The starting design was a minibinder of 85 residues, set against a DUF6285 domain-containing protein from Pseudomonadota. No binding was measured; every structure and outcome here came from computation.

Target: MQDHPTPAEILESVATFLRDVVPSKLPPREAFDARVAANAVELVRRQLALNAETTQQDDAERQRLRSLLGSHGSLEELNQQLCARIAAGQLGLDDRELMEHLWTTTLAKVAVDQPTYASYQRTLAGRAGKE

Starting binder: SKKEEKLVIDLLADVIEDAENGNINAGLLMPFILLFELFFGNSSETYREIIKKLKRLKKSIEEFDNEEARKLIKEIKKLLKEVSS

Modelled complex:
């Protein structure tokens, strides 16, 4: 039986404070630093909480990367390998699986961070294939 | 395609605008690094410079080098304006 607050609940409270309260009370340089810290805390919180939606997205990304690359590893290792192959010209614009993978991954991550971007909404409309 | 190229640029520009305020996620930068390598890796020196700086920015954020991150964000924003006009 785990006592409350859990580590993830503690980190959520700290990140909320650093993001929502602290920056408005600081000069611009320090406000920048506080937001970066809040983002780092939130990253650790999501890892500890094992959020079901985040886990599904990571699993899907990893599966597509394994299909593209024929290897296994952490997401970081697989993405570095993918970057190297693209830079070396071993994978290119004519690879339909790669193109779908990159757009799927990019849009999913933007949807979590900033779904209100006008550029994101235009991208969704364009990819829907509307005539 | 030219439409997709413009979308990639526009998306990154919005991300970099948020980044100037400290709202930046290193994990979000990796997809843009990959997209830029794919669409623009063999393009002008300006695009290659954007890719190089995005890689350095991701590393700077991961290492909590906020001074380098702020510098790179300004530089990337300037380069993005050059390719958007």

The binder's first helix lay along the target's W103 and the stretch from Y117 to T123. Its second helix pressed hydrophobic side chains against a surface that included the target's C83, L93, L102 and T106, while its fourth met the target's R29, F32 and D33. A script chose the changes, applying each step to the best design so far, the incumbent.

Under L11R+N21I, predicted binding was severely impaired. The binder's L11 had nestled against the target's W103, S119 and Y120, where arginine found no steady contact. Binder I21 kept its backbone hydrogen bond to the target's R35, so a charge in a hydrophobic spot was the likelier culprit.

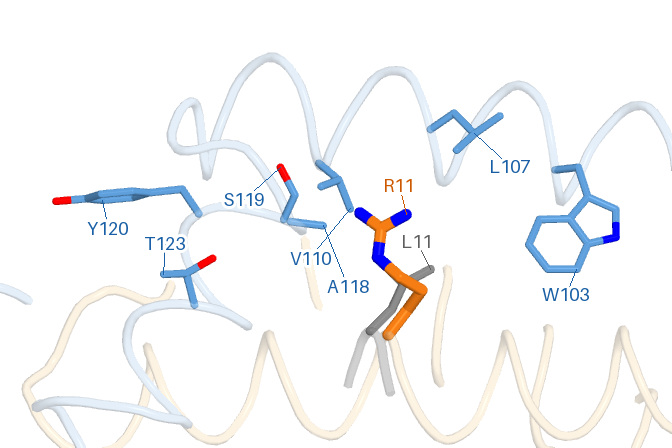
L11R near the target's W103, S119 and Y120, with the old side chain gray, the new one orange and target residues blue. Only one of the repeated predictions is pictured each time, with dashes for its possible hydrogen bonds; the text goes by what most predictions agree on, which may be fewer bonds.

The binder with E20T+F64A was a predicted match for the incumbent, which stayed. Binder position 20 only grazed the target's F32 either way. Alanine at 64 gave up the packing on the target's A40, suggesting that this contact was dispensable.

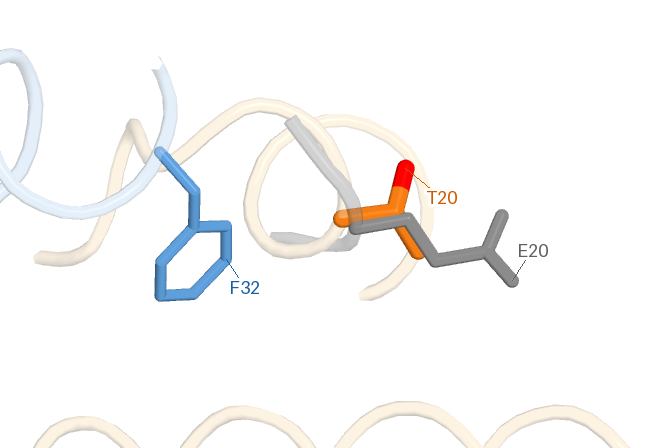
E20T beside the target's F32.

When L7V+G27S was applied, modelled binding persisted unchanged, and the pair was not kept. Valine still covered the target's T123 and also met W103, apparently an adequate substitute for leucine. Serine, like the glycine before it, merely brushed the target's K109.

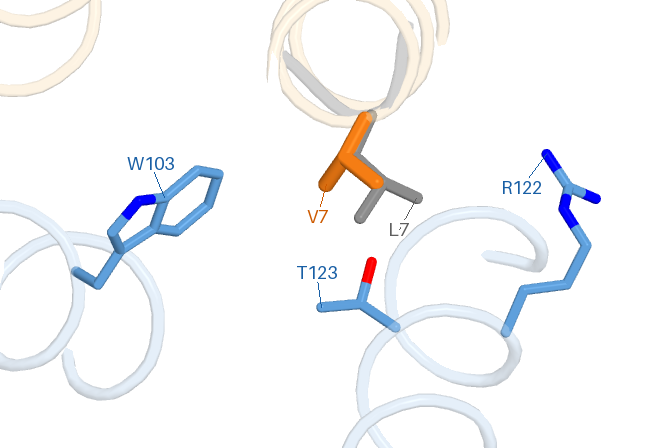
L7V with the target's W103, R122 and T123.

Following F39Y+F64H, the binder was expected to bind less tightly. Tyrosine retained the packing on the target's L93 and M99 and added a hydrogen bond to W103. But histidine lost the target's A40, and the binder's R70 lost its salt bridge to the target's D33. The new bond was evidently no guarantee of a gain.

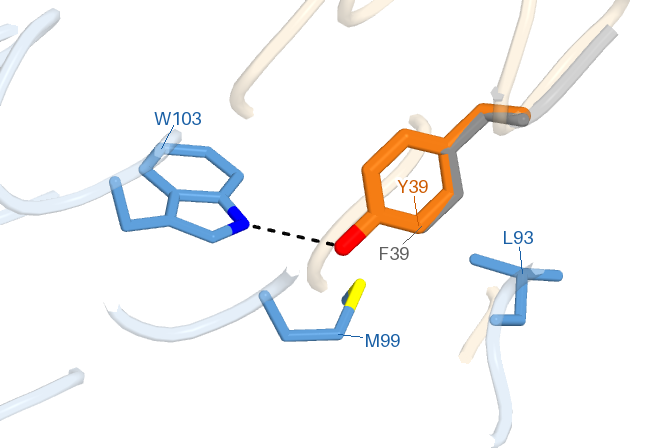
F39Y among the target's L93, M99 and W103.

With K3Y+R70Y present, the binder's predicted hold loosened. The tyrosine at 3 hardly reached the target. The one at 70 still packed on the target's R29 and F32 and removed a like-charge pairing with R29, but could not form arginine's salt bridge to D33. That bridge may have been worth more than the repulsion cost.

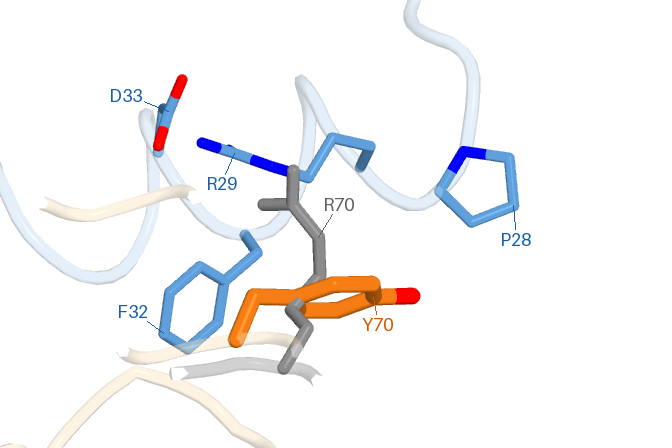
R70Y beside the target's R29, F32 and D33.

In the model, K3V+L34V disfavored binding. Binder position 3 made no lasting contact before or after, which pointed to position 34. The shorter valine kept the target's L82 and L102 but lost C83, and the binder's nearby L38 slipped off the target's M99 and L102.

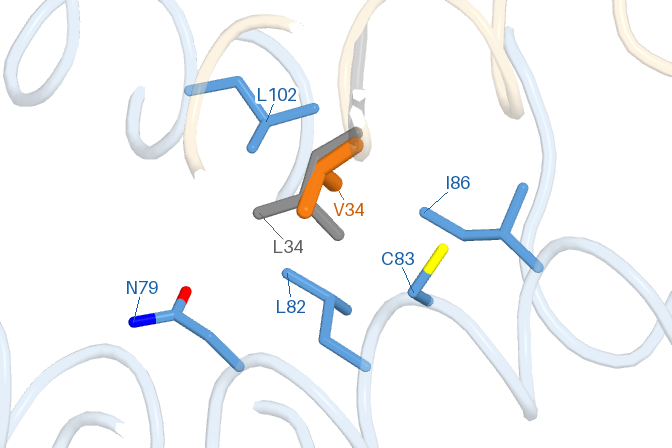
L34V with the target's L82, C83 and L102.

Under P31Q+L38A, predicted binding improved, and this design became the incumbent. Proline had simply packed on the target's T106 and K109. Glutamine kept those contacts, reached T105, and used its amide to hydrogen-bond to T106 and the backbone of L102. Alanine surrendered leucine's broad contact with the target's I86, L93, M99 and their neighbors, yet the binder's E37 and F39 gained packing. The helix may have settled more comfortably, though neither change was tested alone.

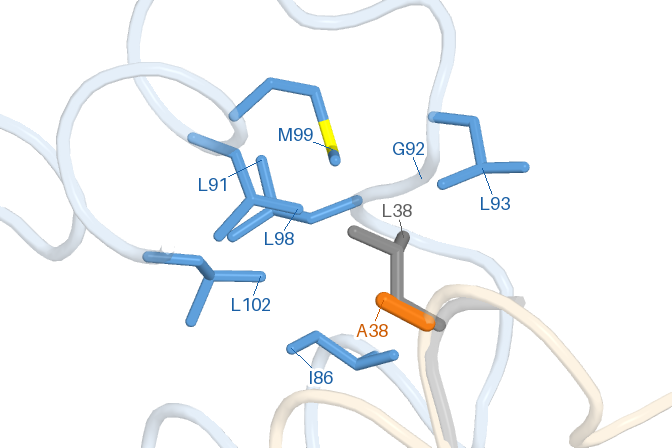
L38A facing the target's I86, L93, M99 and L102.

The binder with Q31N+E37K was a weaker predicted hit than the incumbent. Asparagine, one carbon shorter, bonded to the target's T106 and K109 but no longer to the backbone of L102. Lysine traded glutamate's packing on the target's I86 and A87 for C83. Either loss could have mattered.

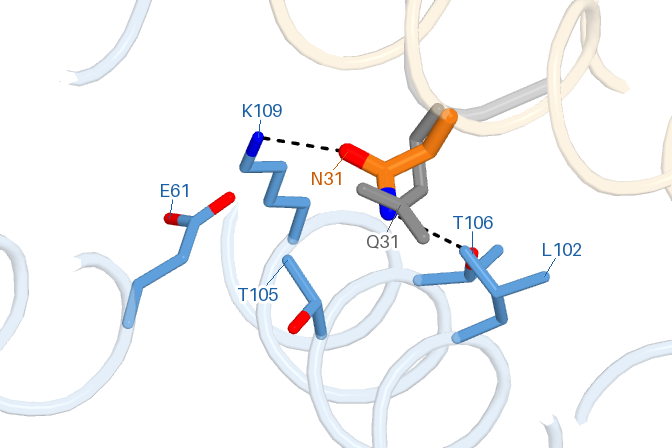
Q31N near the target's L102, T106 and K109.

When L7M+I24R was applied, computed binding strengthened, and both changes were carried forward. The long, flexible methionine stayed on the target's T123 and shifted from R122 to G126. Arginine packed on the target's V36, while the backbone bond from that position to the target's N39 disappeared. The binder's E4 also gained a hydrogen bond to the target's W103 and a salt bridge to R127, so some of the benefit may have come from a reseated first helix.

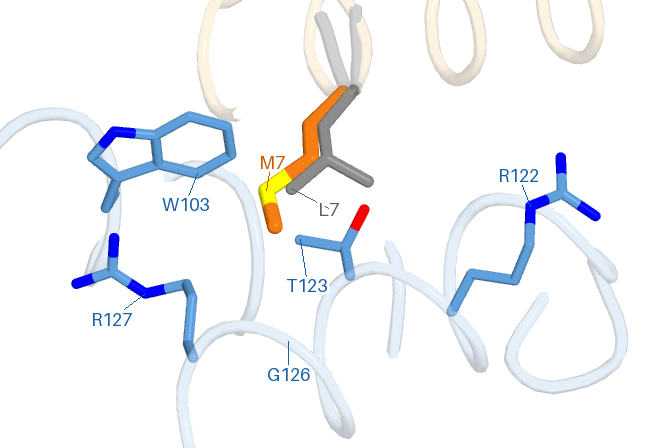
L7M with the target's R122, T123 and G126.

Following L11M+L34Y, the binder was expected to bind about as tightly as the incumbent, which remained. Methionine held the target's S119 and Y120 but let go of W103 and T123. Tyrosine held the target's N79 and C83 but left L82 and L102. Both sites seemed to tolerate a large, uncharged replacement.

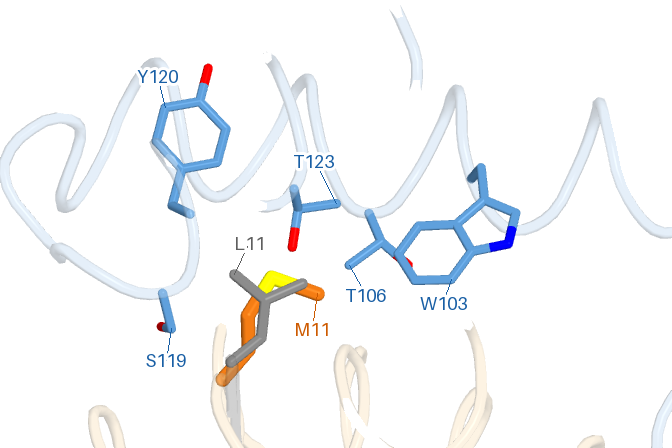
L11M near the target's W103, S119, Y120 and T123.

With E37Q+A38P present, the predicted hold loosened drastically, and the binder could no longer be placed reliably on the target. Its E37 had rested on the target's C83, I86 and A87. With no trustworthy contacts to compare, general chemistry suggested the proline: it lacks a backbone NH and could have distorted the binder's second helix.

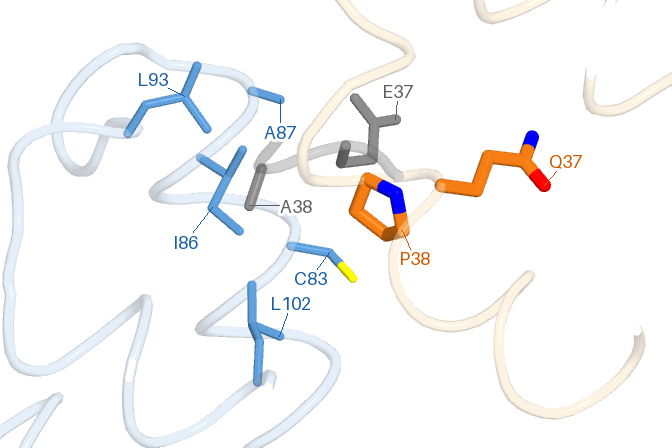
E37Q+A38P with the target's C83, I86, A87, L93 and L102.

L28A+F64Y was predicted to disfavor binding. The binder's L28 had packed on the target's K109 and V110, which alanine failed to reach, and tyrosine only skimmed the target's A40. Since losing the A40 contact had been tolerated earlier, the missing leucine was the more plausible cause.

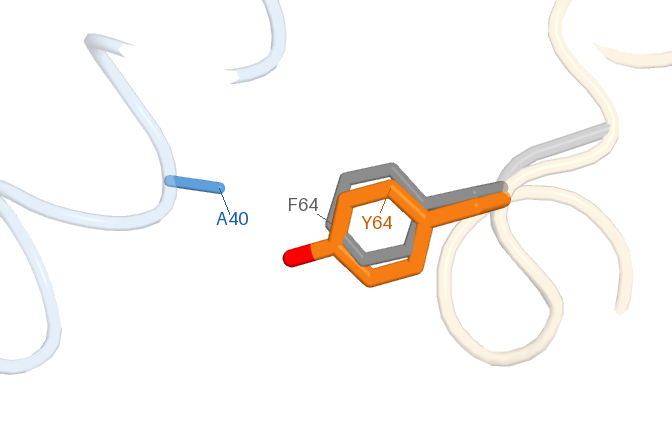
F64Y beside the target's A40.

Under D18N+N66V, modelled binding was preserved, and the incumbent stood. Asparagine at 18 reproduced aspartate's packing and hydrogen bond with the target's Y117, suggesting that the charge was optional. Valine at 66 dropped the bond to the target's D33 without an evident penalty.

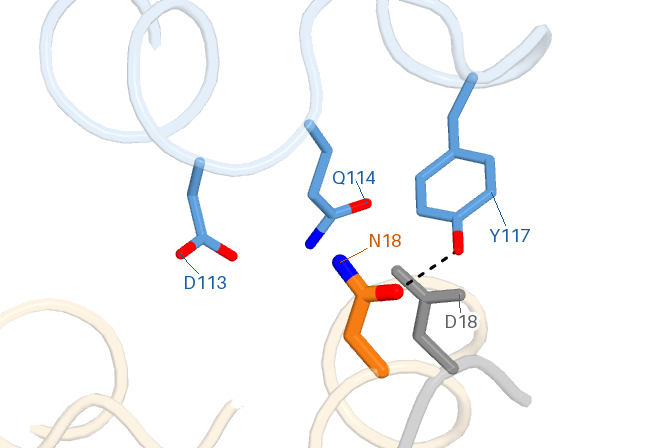
D18N near the target's D113, Q114 and Y117.

The binder with R24L+Q31H was a comparable hit in the prediction and was not adopted. Leucine covered the target's V36 and added its F32, so binder position 24 apparently did not need a charge. Histidine packed on the target's T105, T106 and K109 just as glutamine did in the incumbent.

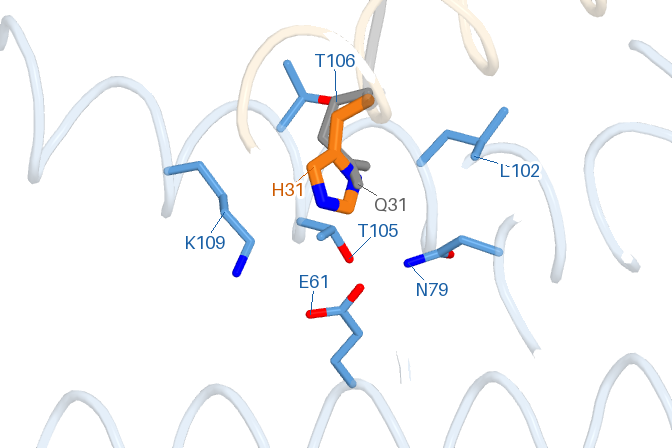
Q31H against the target's T105, T106 and K109.

When D14G+V15I was applied, predicted binding weakened. The binder's D14 had packed on the target's Y117 and hydrogen-bonded to both the side chain and backbone of S119. Glycine offered none of this and tends to destabilize helices. Isoleucine also lost valine's contact with Y117, so both changes eroded the same patch.

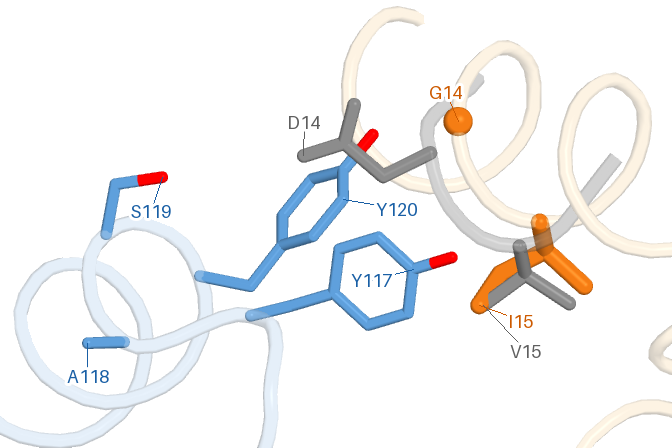
D14G+V15I with the target's Y117, S119 and Y120.

Following R24H+A38K, the binder was expected to bind less tightly. Histidine stayed on the target's V36. Lysine added packing, a hydrogen bond to the target's Q90 and a salt bridge to D95, so its contacts did not explain the decline. Running a charged side chain past the target's hydrophobic L98, M99 and L102 may have been costly, and the binder's F39 did lose the target's L93.

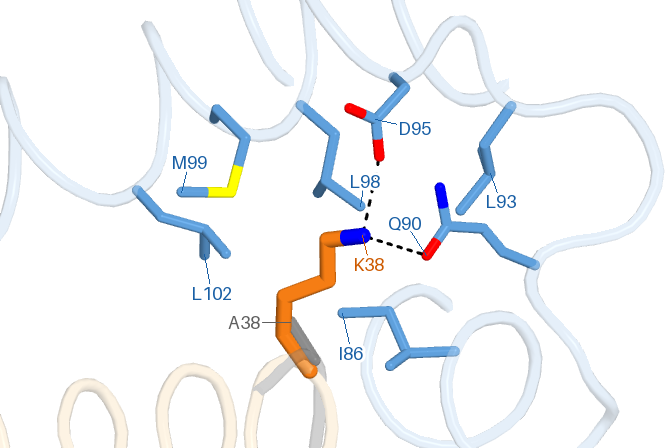
A38K among the target's Q90, D95, L98, M99 and L102.

With R24K+A38G present, the computed hold loosened. Lysine packed on the target's V36 as arginine had, and glycine remained at the fringe of the target's I86 and L93. These contacts changed little, but glycine's flexibility could have weakened a helix that alanine supported.

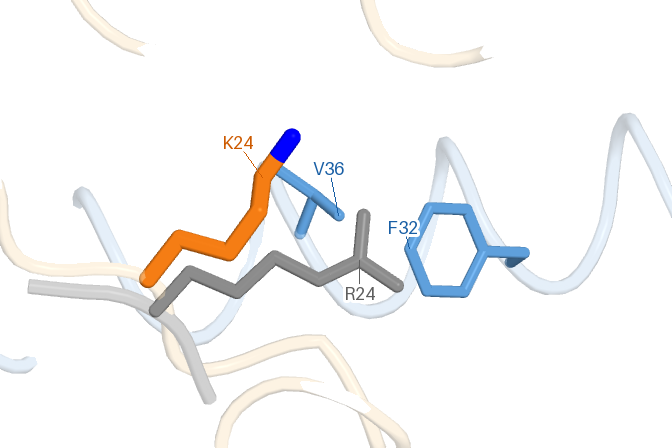
R24K beside the target's F32 and V36.

V8A+F32S favored binding in the model and gave a new incumbent. Both changes removed bulk: alanine drew back from the target's W103, and serine abandoned phenylalanine's packing on T106. Meanwhile the binder's M7 moved onto W103, its L11 moved onto the target's Y117, and its D14 gained a bond to the backbone of the target's A118. Smaller side chains may have let the first helix seat better, though the credit could not be divided.

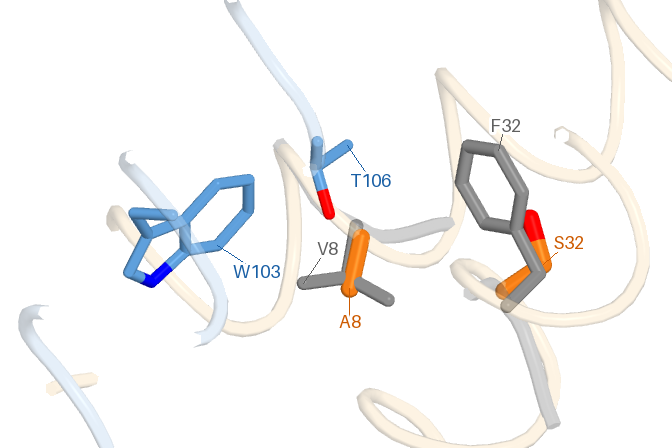
V8A+F32S with the target's W103 and T106.

Under E20I+N25L, predicted binding was impaired. Binder position 20 again stayed at the margin of the target's F32. Leucine at 25 packed on the target's Q114 but could not replace asparagine's hydrogen bond to D113, a likely cost. The salt bridge between the binder's R70 and the target's D33 also vanished.

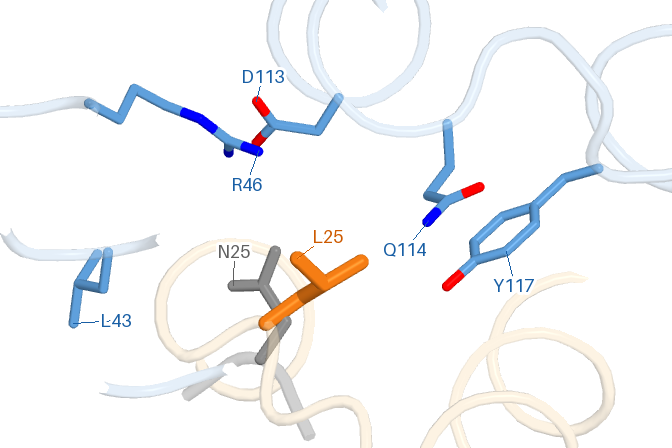
N25L near the target's D113 and Q114.

The best design overall therefore carried L7M+V8A+I24R+P31Q+F32S+L38A. It had a confidently modelled interface and was predicted to bind far better than the start.

Final binder: SKKEEKMAIDLLADVIEDAENGNRNAGLLMQSILLFEAFFGNSSETYREIIKKLKRLKKSIEEFDNEEARKLIKEIKKLLKEVSS

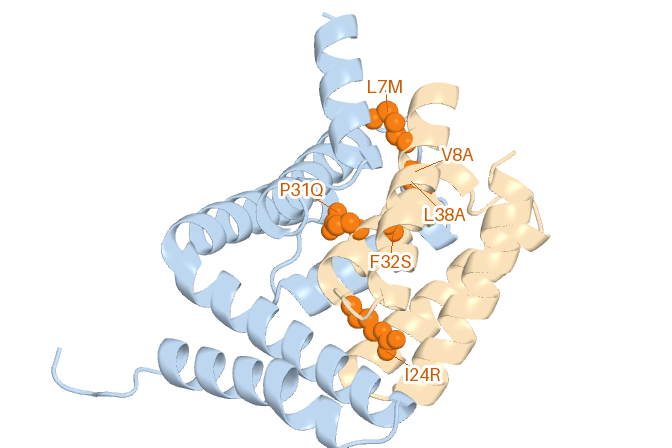
The final complex, with the target pale blue, the binder pale orange and side chains that differ from the start as orange spheres.

Since changes came in pairs, the lessons for single positions remain inferences. Along the binder's first helix, the predictions favored hydrophobic side chains at 7 and 11 for the target's W103, Y117 and T123. They also favored aspartate at 14 to bond with the target's A118 and S119, and aspartate or asparagine at 18 for Y117.

On the binder's second helix, they favored leucine at 28 for the target's K109 and V110, and glutamine or histidine at 31 for T105 and T106. Position 34 suited something larger than valine near the target's C83, while glutamate at 37 and phenylalanine at 39 covered the target's I86 and L93, respectively. Small residues at binder positions 8, 32 and 38 accompanied predicted gains despite giving up direct contacts. Elsewhere, the model favored arginine or leucine at 24 against the target's V36, asparagine at 25 for D113, and arginine at 70 for D33.

The predictions argued against arginine at binder position 11, glycine at 14, and proline, glycine or lysine at 38. Overall, they favored well-placed polar bonds and hydrophobic packing with room for the helices to settle, rather than as much bulk as possible.